Side-chain swaps in a nanobody against a Microviridae nonstructural protein

The starting design is a nanobody (VHH) of 126 residues, and it has no reliably predicted way of sitting on its target. That target is a nonstructural protein from Microviridae, and the sequence used may be a single domain of it. All structures here are predictions, and effects on binding are computed from their interfaces rather than measured.

Target sequence: MITPMFCVYDITANLFGAPFLATNAPVAIRQFQQELTNEQVSGPMQTHPQDFKLFEVAVFNNEHGRILPHDQPLFLYQGSAKN

Starting design: QVQLVESGGGLVQAGGSLRLSCAASGNITRDYTMGWYRQTPGSQRELVATIEMLASGGAGNTNYVDSVKGRFTISGDNAKNTVYLQMSSLKPEDTAVYYCNLELKSRFIDSKTNYWGQGTQVTVSS

The predicted pose of the binder on its target:
């Protein structure tokens, strides 16, 4: 079947992280939001959440082992600078 | 925050053995790397050994600095988030403060977070 593929973009580094799969965009957004608020970790995503955006970049076809990139990364969600 | 608690250091004669342990707090639900570093006064912290702690359970690859290969063995217990360093055939040159380290890679970005223990003294007398 076709499974969407996502990347997190670091605005400060101007780099995309490694792609990951999730069931759909709402699930990927929830996982991203959970990581931004993860109290167990003190990395850049937790200290500067506004510097990170979530994109859908491709779909993965698991019947044929093919990655089909989007023409452009599709913006889904950006972290907020929280108090 | 992840916190690390080390134990098992002490004084031992050359040729002897010690076993260090380090327990990580919290329920870590992703792959991580734990290991041991050592430091003498006036020197930088030196890698001793690392082990991959897999979220699926069990342990992955180990790595050792050349000077301890064949003498030290690192092992892990994923259920307890604990690693052990079995040190055998100890030499006076192994005298140092040994620090436990836990390294988490972000799932999402090319970033790593390192946590360190307080250190435990190992002294090997001749």
């Amino acid at each position: 079947m076709i499974t969407p593929m996502f990347c997190v973009y670091d605005i400060t580094a101007n780099l995309f992280g490694a792609p990951f799969l999730a069931t759909n965009a709402p699930v990927a957004i929830r996982q991203f939001q959970q990581e931004l608020t993860n109290e167990q970790v003190s990395g850049p995503m937790q200290t500067h959440p506004q510097d990170f955006k979530l994109f859908e970049v491709a779909v993965f076809n698991n019947e044929h082992g093919r990655i089909l990139p989007h023409d452009q990364p599709l913006f889904l969600y950006q972290g907020s600078a929280k108090n | 925050q992840v916190q690390l608690v080390e134990s098992g250091g002490g004084l031992v004669q050359a040729g002897g053995s010690l076993r260090l342990s380090c327990a990580a707090s919290g329920n870590i639900t992703r792959d991580y790397t734990m290991g041991w570093y050592r430091q003498t006064p006036g020197s930088q912290r030196e890698l001793v050994a690392t082990i991959e702690m897999l979220a699926s359970g069990g342990a992955g690859n180990t790595n050792y600095v050349d000077s301890v290969k064949g003498r030290f063995t690192i092992s892990g217990d994923n259920a307890k988030n604990t690693v052990y360093l079995q040190m055998s055939s100890l030499k006076p040159e192994d005298t140092a403060v040994y620090y436990c380290n836990l390294e988490l890679k972000s799932r999402f970005i090319d970033s790593k977070t390192n946590y360190w223990g307080q250190g435990t003294q190992v002294t090997v007398s001749s």

Residues are numbered sequentially along each chain, not by an antibody scheme. Each trial alters the parent sequence, meaning the best binder design up to that point.

Trial 1. The swap is Phe108→Glu in CDR3, the binder's third binding loop. Without a settled starting pose, the phenylalanine has no known partners. The variant scores below the parent sequence and is dropped. Its placement is also uncertain, so contacts cannot explain the cost of trading a ring for a negative charge.

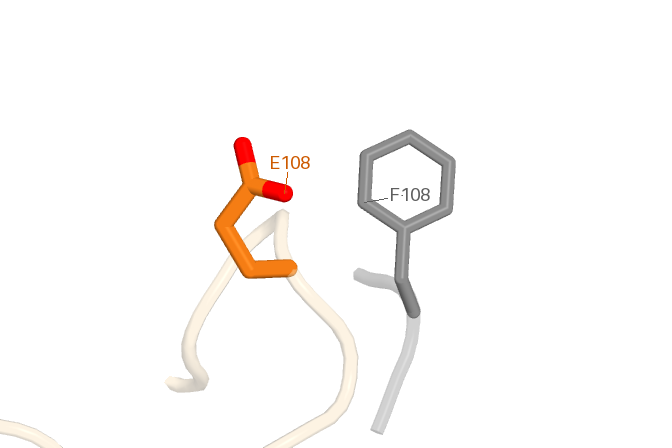
Phe108→Glu, with the old binder laid onto the new pose, the old side chain gray and the new one orange; target residues, blue in close-ups, are too distant to draw. Dashes in these pictures mark polar contacts in a single prediction; the text counts only contacts that most of the models share.

Trial 2. Phe108→His puts a smaller, more polar ring at the same unplaced position. It underperforms in silico, and no dependable pose emerges. A ring alone is apparently not enough to stand in for phenylalanine.

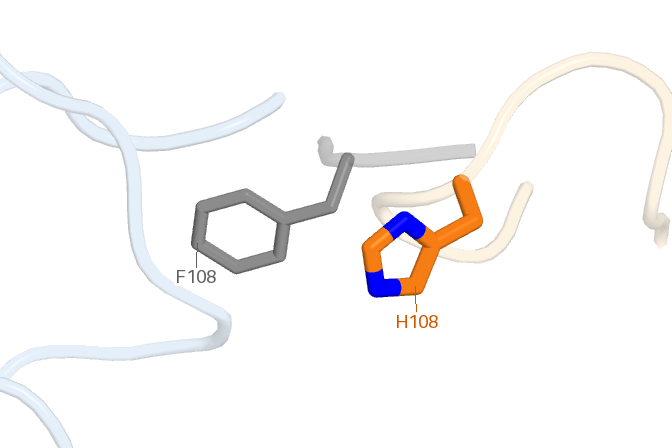
Phe108→His, with the old binder laid onto the new pose and no target residue near enough to show.

Trial 3. Phe108→Leu exchanges the ring, its partners still unknown, for a branched hydrophobic side chain. The modelled interaction gets weaker, so Phe108 stays. The pose remains unresolved, but the swaps so far suggest that this position favors size and hydrophobicity together.

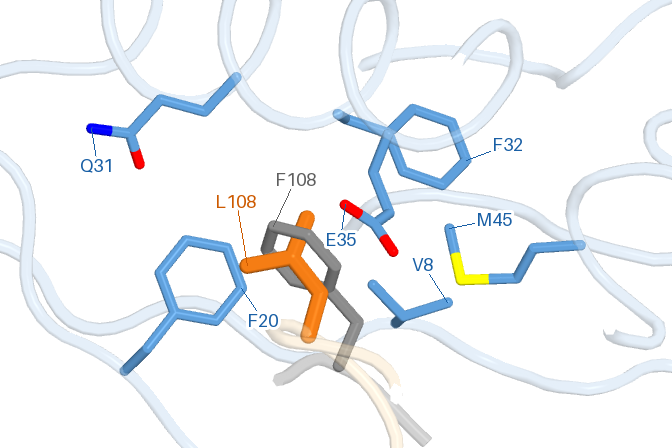
Phe108→Leu, with target Val8, Phe20, Gln31, Phe32, Glu35 and Met45.

Trial 4. Tyr115→Glu places an acid at the end of CDR3, where the tyrosine has no assignable contacts. The variant scores about level with the parent sequence, which is kept. Since neither docks convincingly, this says little about what the tyrosine would do in a formed interface.

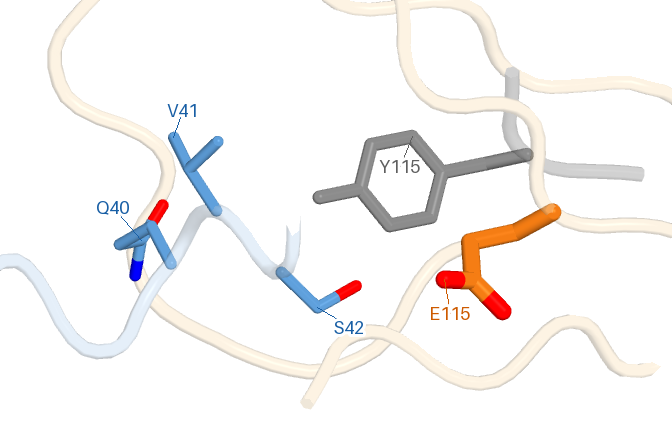
Tyr115→Glu, with target Gln40, Val41 and Ser42.

Trial 5. Ile109→Phe replaces a branched CDR3 side chain of undetermined contacts with a larger aromatic one. It outperforms the parent sequence in silico and is carried forward. The binder now has a defined pose, with Phe109 resting against the target's strand residues Val8, Asp10 and Phe52, loop residue Gly17 and helix residue Met45. A broad ring probably covers this largely nonpolar patch better than isoleucine can.

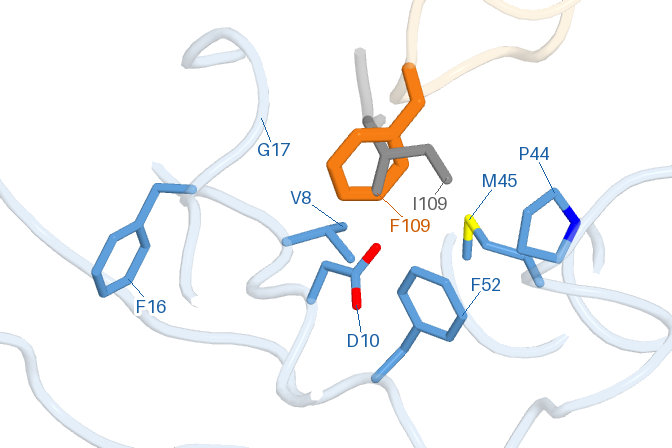
Ile109→Phe, with target Val8, Asp10, Phe16, Gly17, Pro44, Met45 and Phe52.

Trial 6. Leu104→His and Ser106→Gly are made together in CDR3. The leucine lies against target Gln40, while the serine only grazes target Glu35 and Val41. The pair scores far below the parent sequence and is discarded. The prediction no longer settles on a pose. Histidine may fit poorly where leucine did, or glycine may loosen the loop, but their effects cannot be separated.

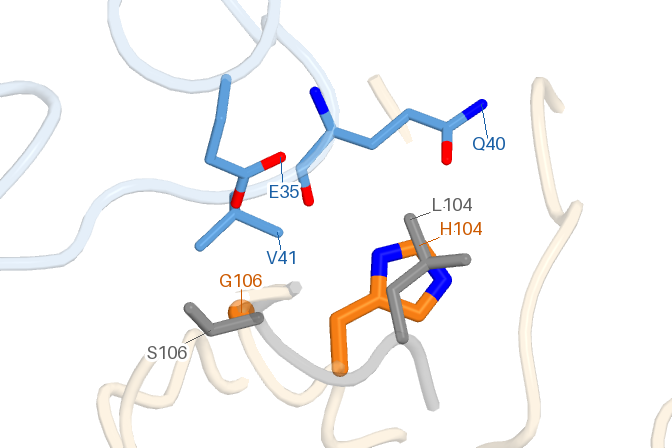
Leu104→His and Ser106→Gly, with target Glu35, Gln40 and Val41.

Trial 7. Arg107→Gly removes a CDR3 side chain. The arginine leans on Glu35, in a target helix, and hydrogen bonds to it through its own backbone. The modelled interaction weakens, and the swap is not kept. The binder's position becomes uncertain. Glycine retains the backbone atoms for that bond, so lost packing or added flexibility is the likelier cause.

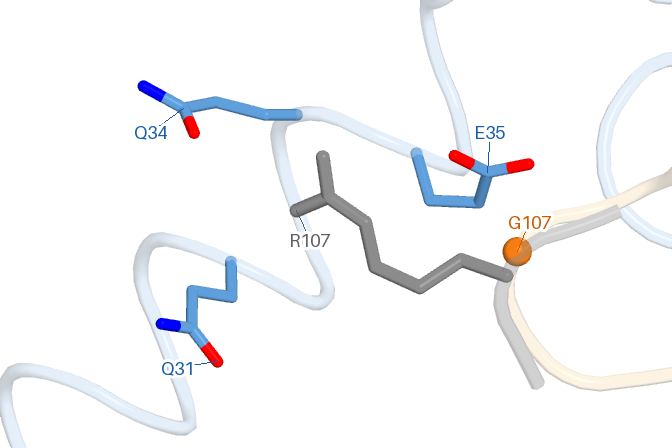
Arg107→Gly, with target Gln31, Gln34 and Glu35.

Trial 8. Ser111→Tyr enlarges a CDR3 residue that has no consistent contact with the target. The variant scores far above the parent sequence and takes its place. Tyr111 hydrogen bonds to target Asp10 and sits against target Pro44. Its length probably bridges a gap that serine cannot, offering a ring to the proline and a hydroxyl to the carboxylate.

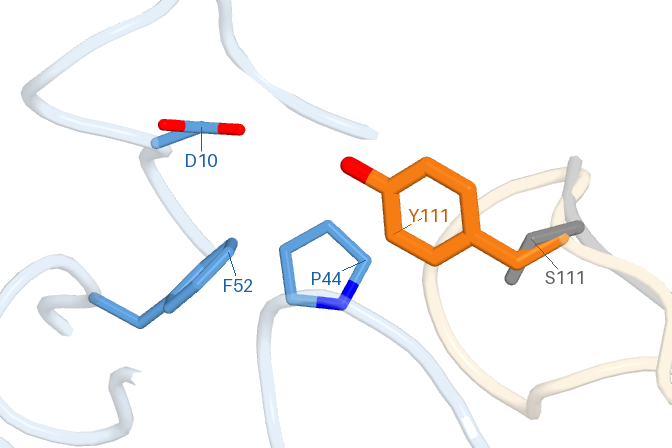
Ser111→Tyr, with target Asp10, Pro44 and Phe52.

Trial 9. Arg30→Gln in CDR1 is paired with Leu104→Ala in CDR3. The arginine forms a salt bridge with target Glu35, and the leucine lies along target loop residues Gln40 and Val41. The modelled interaction gets much weaker, and neither swap is retained. Gln30 keeps a hydrogen bond to Glu35, but Ala104 hardly reaches the loop. Binder Thr113 also loses its packing against Val41, while binder Tyr111 gains contact with target Gly43. Both the lost charge pairing and the thinner packing could contribute.

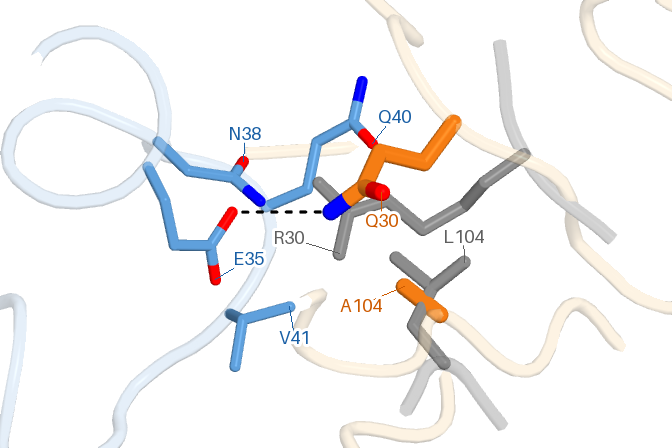
Arg30→Gln and Leu104→Ala, with target Glu35, Asn38, Gln40 and Val41.

Trial 10. The swaps are Asn27→His in CDR1 and Phe109→Tyr in CDR3. Asn27 hydrogen bonds through its backbone to target Gln40, and Phe109 covers target Val8, Asp10, Gly17, Met45 and Phe52. This combination underperforms in silico and is set aside. His27 preserves the backbone bond. Tyr109 gains a hydrogen bond to Asp10 and contact with target Pro44, but leaves Val8 and Gly17. Elsewhere, binder Leu104 loses target Val41, binder Phe108 loses target Phe32, and binder Tyr111 picks up target Gly43. The added hydroxyl may pull the ring out of its nonpolar seat, though a cost from His27 cannot be excluded.

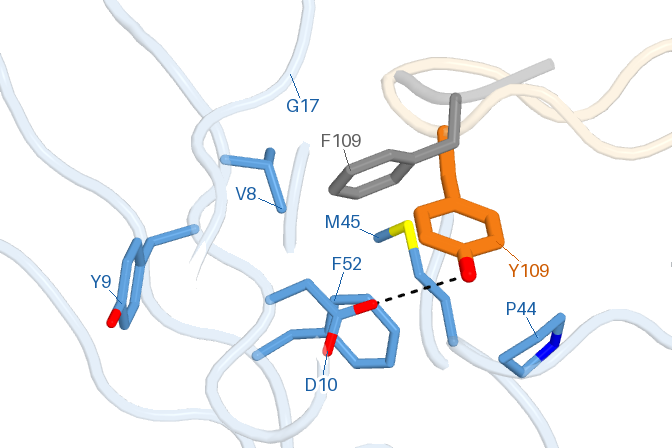
Phe109→Tyr, with target Val8, Tyr9, Asp10, Gly17, Pro44, Met45 and Phe52.

Trial 11. Ser106→Asn lengthens a CDR3 residue that just brushes target Glu35. The result scores far below the parent sequence, so serine stays. No trustworthy pose remains, and so faint a contact does not explain so large a loss. Serine may help shape the loop, in a space too tight for asparagine and in a way that glycine might not reproduce.

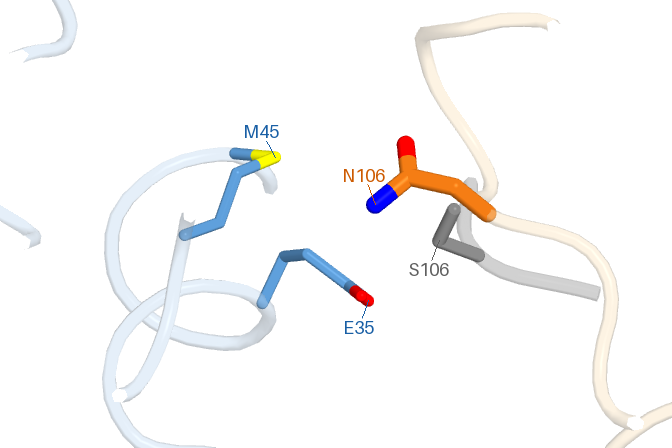
Ser106→Asn, with target Glu35 and Met45.

Trial 12. Phe108→Gly and Thr113→Glu both alter CDR3. In the parent sequence, Phe108 nestles among target Val8, Phe20, Gln31, Phe32, Glu35 and Met45. Thr113 touches target Val41 and hydrogen bonds to the backbone of target Ser42. The variant underperforms by a wide margin in silico and is rejected. It cannot be placed with confidence. Emptying a hydrophobic pocket would fit the earlier results at position 108, but the glutamate could also disrupt the contact with the target loop.

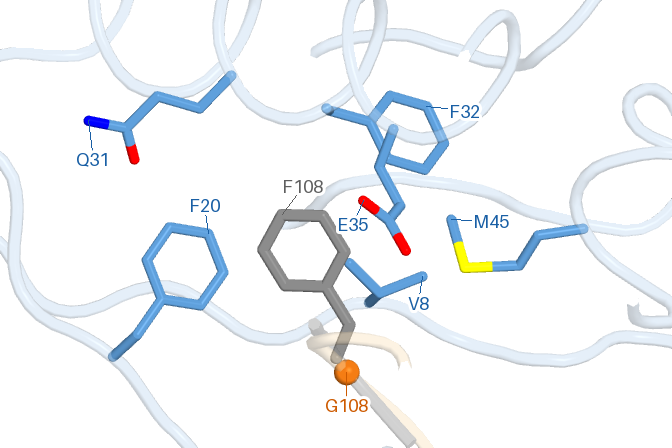
Phe108→Gly, laid onto the earlier design's pose, with target Val8, Phe20, Gln31, Phe32, Glu35 and Met45.

Trial 13. Arg30→Gly accompanies Tyr115→Arg. Arg30 supplies the salt bridge to target Glu35, and Tyr115 hydrogen bonds to the backbone of target Gln40. The modelled interaction becomes far weaker, leaving the parent sequence in place. The variant has no clear pose. Losing either polar anchor might be responsible, and this trial cannot say which.

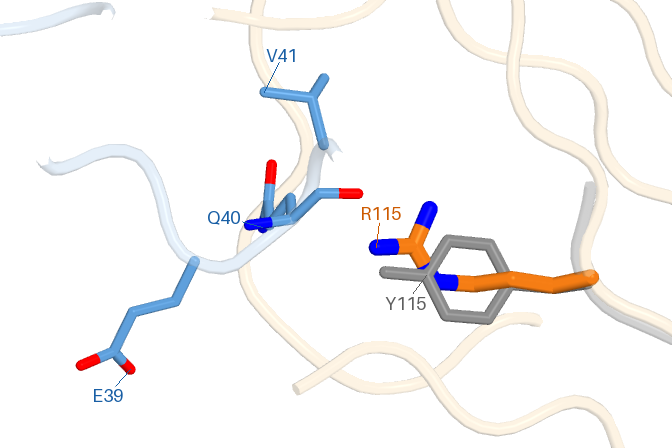
Tyr115→Arg, laid onto the earlier design's pose, with target Glu39, Gln40 and Val41.

Trial 14. Tyr115→Leu changes only the residue that bonds to the backbone of target Gln40. It scores far below the parent sequence and is not adopted. The docking again becomes unreliable, plausibly because leucine has neither the reach nor the hydroxyl of tyrosine. Glutamate may have been harmless here in trial 4 because that design had no established interface to lose.

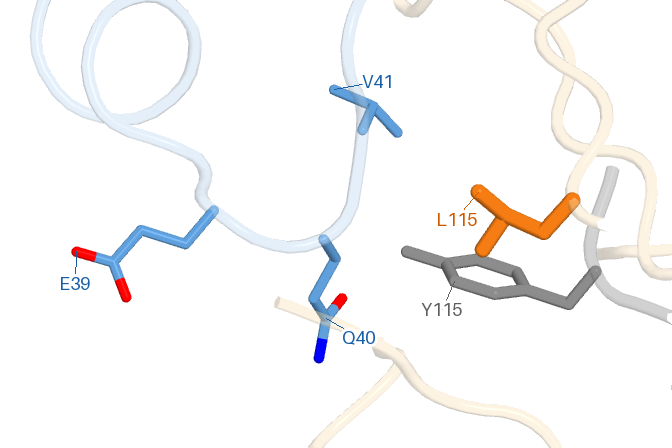
Tyr115→Leu, with target Glu39, Gln40 and Val41.

Trial 15. Lys105→Ser and Arg107→Leu remove two positive charges from CDR3. The lysine skims target Val41. The arginine lies against target Gln31 and Glu35, hydrogen bonding to the first and, through its backbone, to the second. The modelled interaction gets stronger, and both swaps enter the parent sequence. Ser105 remains at the fringe of Val41. Leu107 gives up Gln31 but keeps the packing and backbone bond at Glu35. Taken with the glycine result, this suggests that position 107 needs some bulk more than it needs a charge, although neither swap can be credited alone.

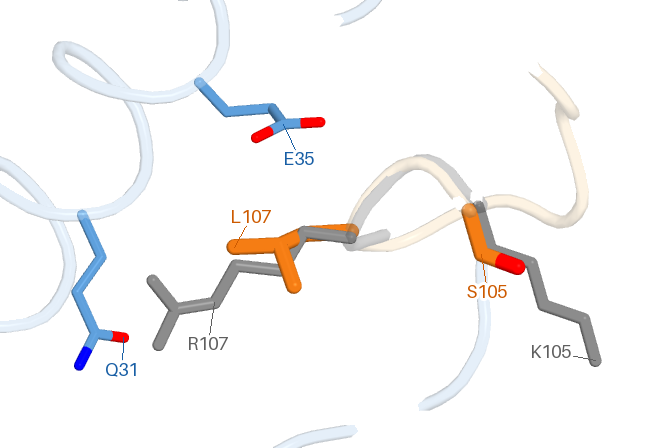
Arg107→Leu and Lys105→Ser, with target Gln31 and Glu35.

Trial 16. Leu104→Asn and Thr113→Ser change residues facing the same target loop. Leu104 rests on its Gln40 and Val41, while Thr113 meets Val41 and bonds to the backbone of Ser42. In silico the pair underperforms badly, and it is dropped. The predicted pose loses its definition. Asparagine is more polar than leucine, and serine lacks threonine's methyl group, so either could reduce the nonpolar cover over Val41.

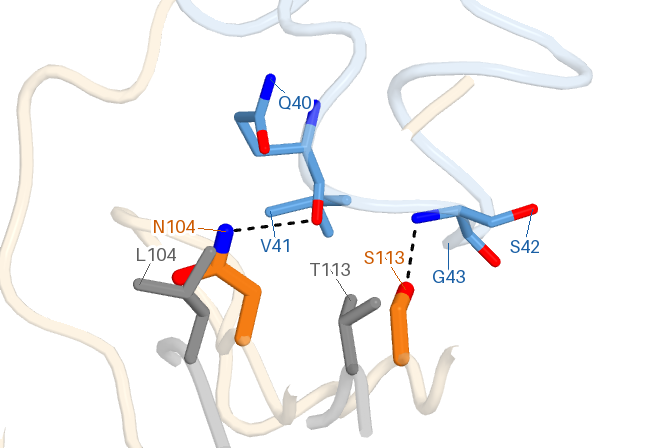
Thr113→Ser and Leu104→Asn, with target Gln40, Val41, Ser42 and Gly43.

Trial 17. Glu52→Leu removes a charge from the binder's CDR2, at a position with no regular target partner. The modelled interaction is essentially unchanged, and the parent sequence stands. Leucine finds no steady partner either, which probably explains the tie. Binder Tyr115 gains packing against target Gln40, with no evident benefit.

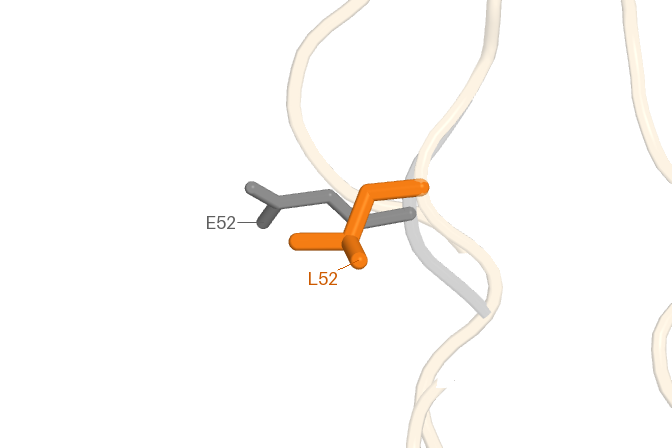
Glu52→Leu, with no target residue close enough to draw.

Trial 18. Ser56→Gly trims another CDR2 residue that makes no lasting contact. The variant scores about the same as the parent sequence and is not carried forward. Glycine also stays clear of the target, so any extra flexibility here seems to matter little.

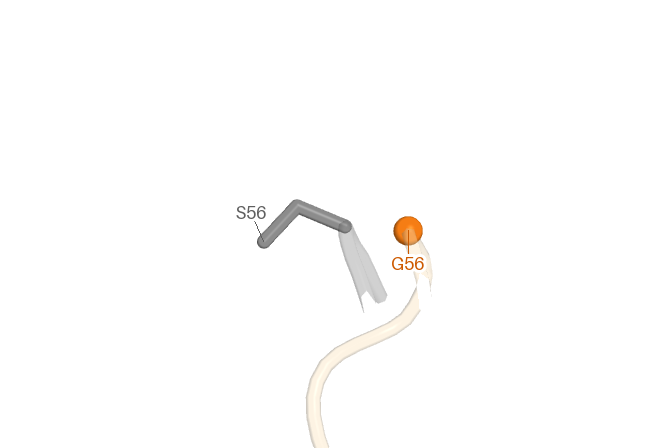
Ser56→Gly, with no target residue in drawing range.

Trial 19. Ala55→Pro constrains the CDR2 backbone where the alanine does not steadily engage the target. The computed outcome is a near tie, and alanine remains. Proline adds no contact, and the loop appears to accommodate it without disturbing the interface.

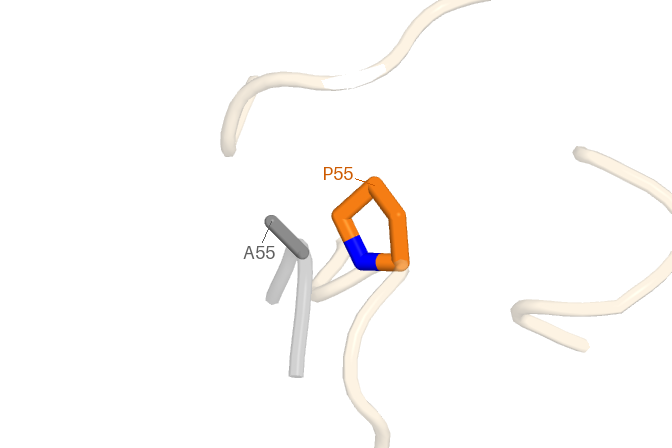
Ala55→Pro, with no target residue near enough to appear.

The best design overall is the one from trial 15, which carries Lys105→Ser, Arg107→Leu, Ile109→Phe and Ser111→Tyr, all in CDR3. It scores far above the starting design, and its interface is predicted with moderate confidence. Whether it really binds is unknown.

Final design: QVQLVESGGGLVQAGGSLRLSCAASGNITRDYTMGWYRQTPGSQRELVATIEMLASGGAGNTNYVDSVKGRFTISGDNAKNTVYLQMSSLKPEDTAVYYCNLELSSLFFDYKTNYWGQGTQVTVSS

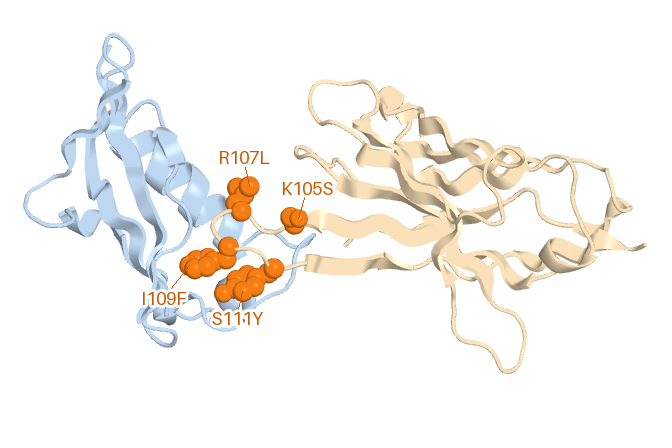
The whole final complex, with the target pale blue, the binder pale orange and the side chains that differ from the start as orange spheres.

Against this target, the predictions favor a CDR3 that presents aromatic rings to a mostly hydrophobic surface formed by strands and helices. Binder Phe108 sits against target Val8, Phe20, Phe32, Glu35 and Met45, and binder Phe109 against target Val8, Asp10, Gly17, Met45 and Phe52. Tyrosine is favored at binder position 111, where it reaches target Pro44. Its hydrogen bond to Asp10 is absent from the final model, so the packing is the more consistent feature.

Around those rings, the models favor a hold on target Glu35, through a salt bridge from binder Arg30 and through packing and a backbone bond from position 107, where leucine serves. They also favor a grip on the target loop from Glu39 to Ser42. Binder Leu104 and Thr113 supply nonpolar surface there, while Thr113 and Tyr115 hydrogen bond to the loop's backbone. The binder's Gln1 adds a backbone bond to Glu39, and its Val2 and Asn27 meet Gln40.

The predictions disfavor smaller or more polar residues at binder position 108, glycine at 107, asparagine in place of Ser106 and leucine in place of Tyr115. Replacing Arg30, Leu104 or Thr113, or adding a hydroxyl to Phe109, also looks costly, though that evidence comes only from paired swaps. The CDR2 positions tried make no steady contact with the target, and changing them brings no predicted gain.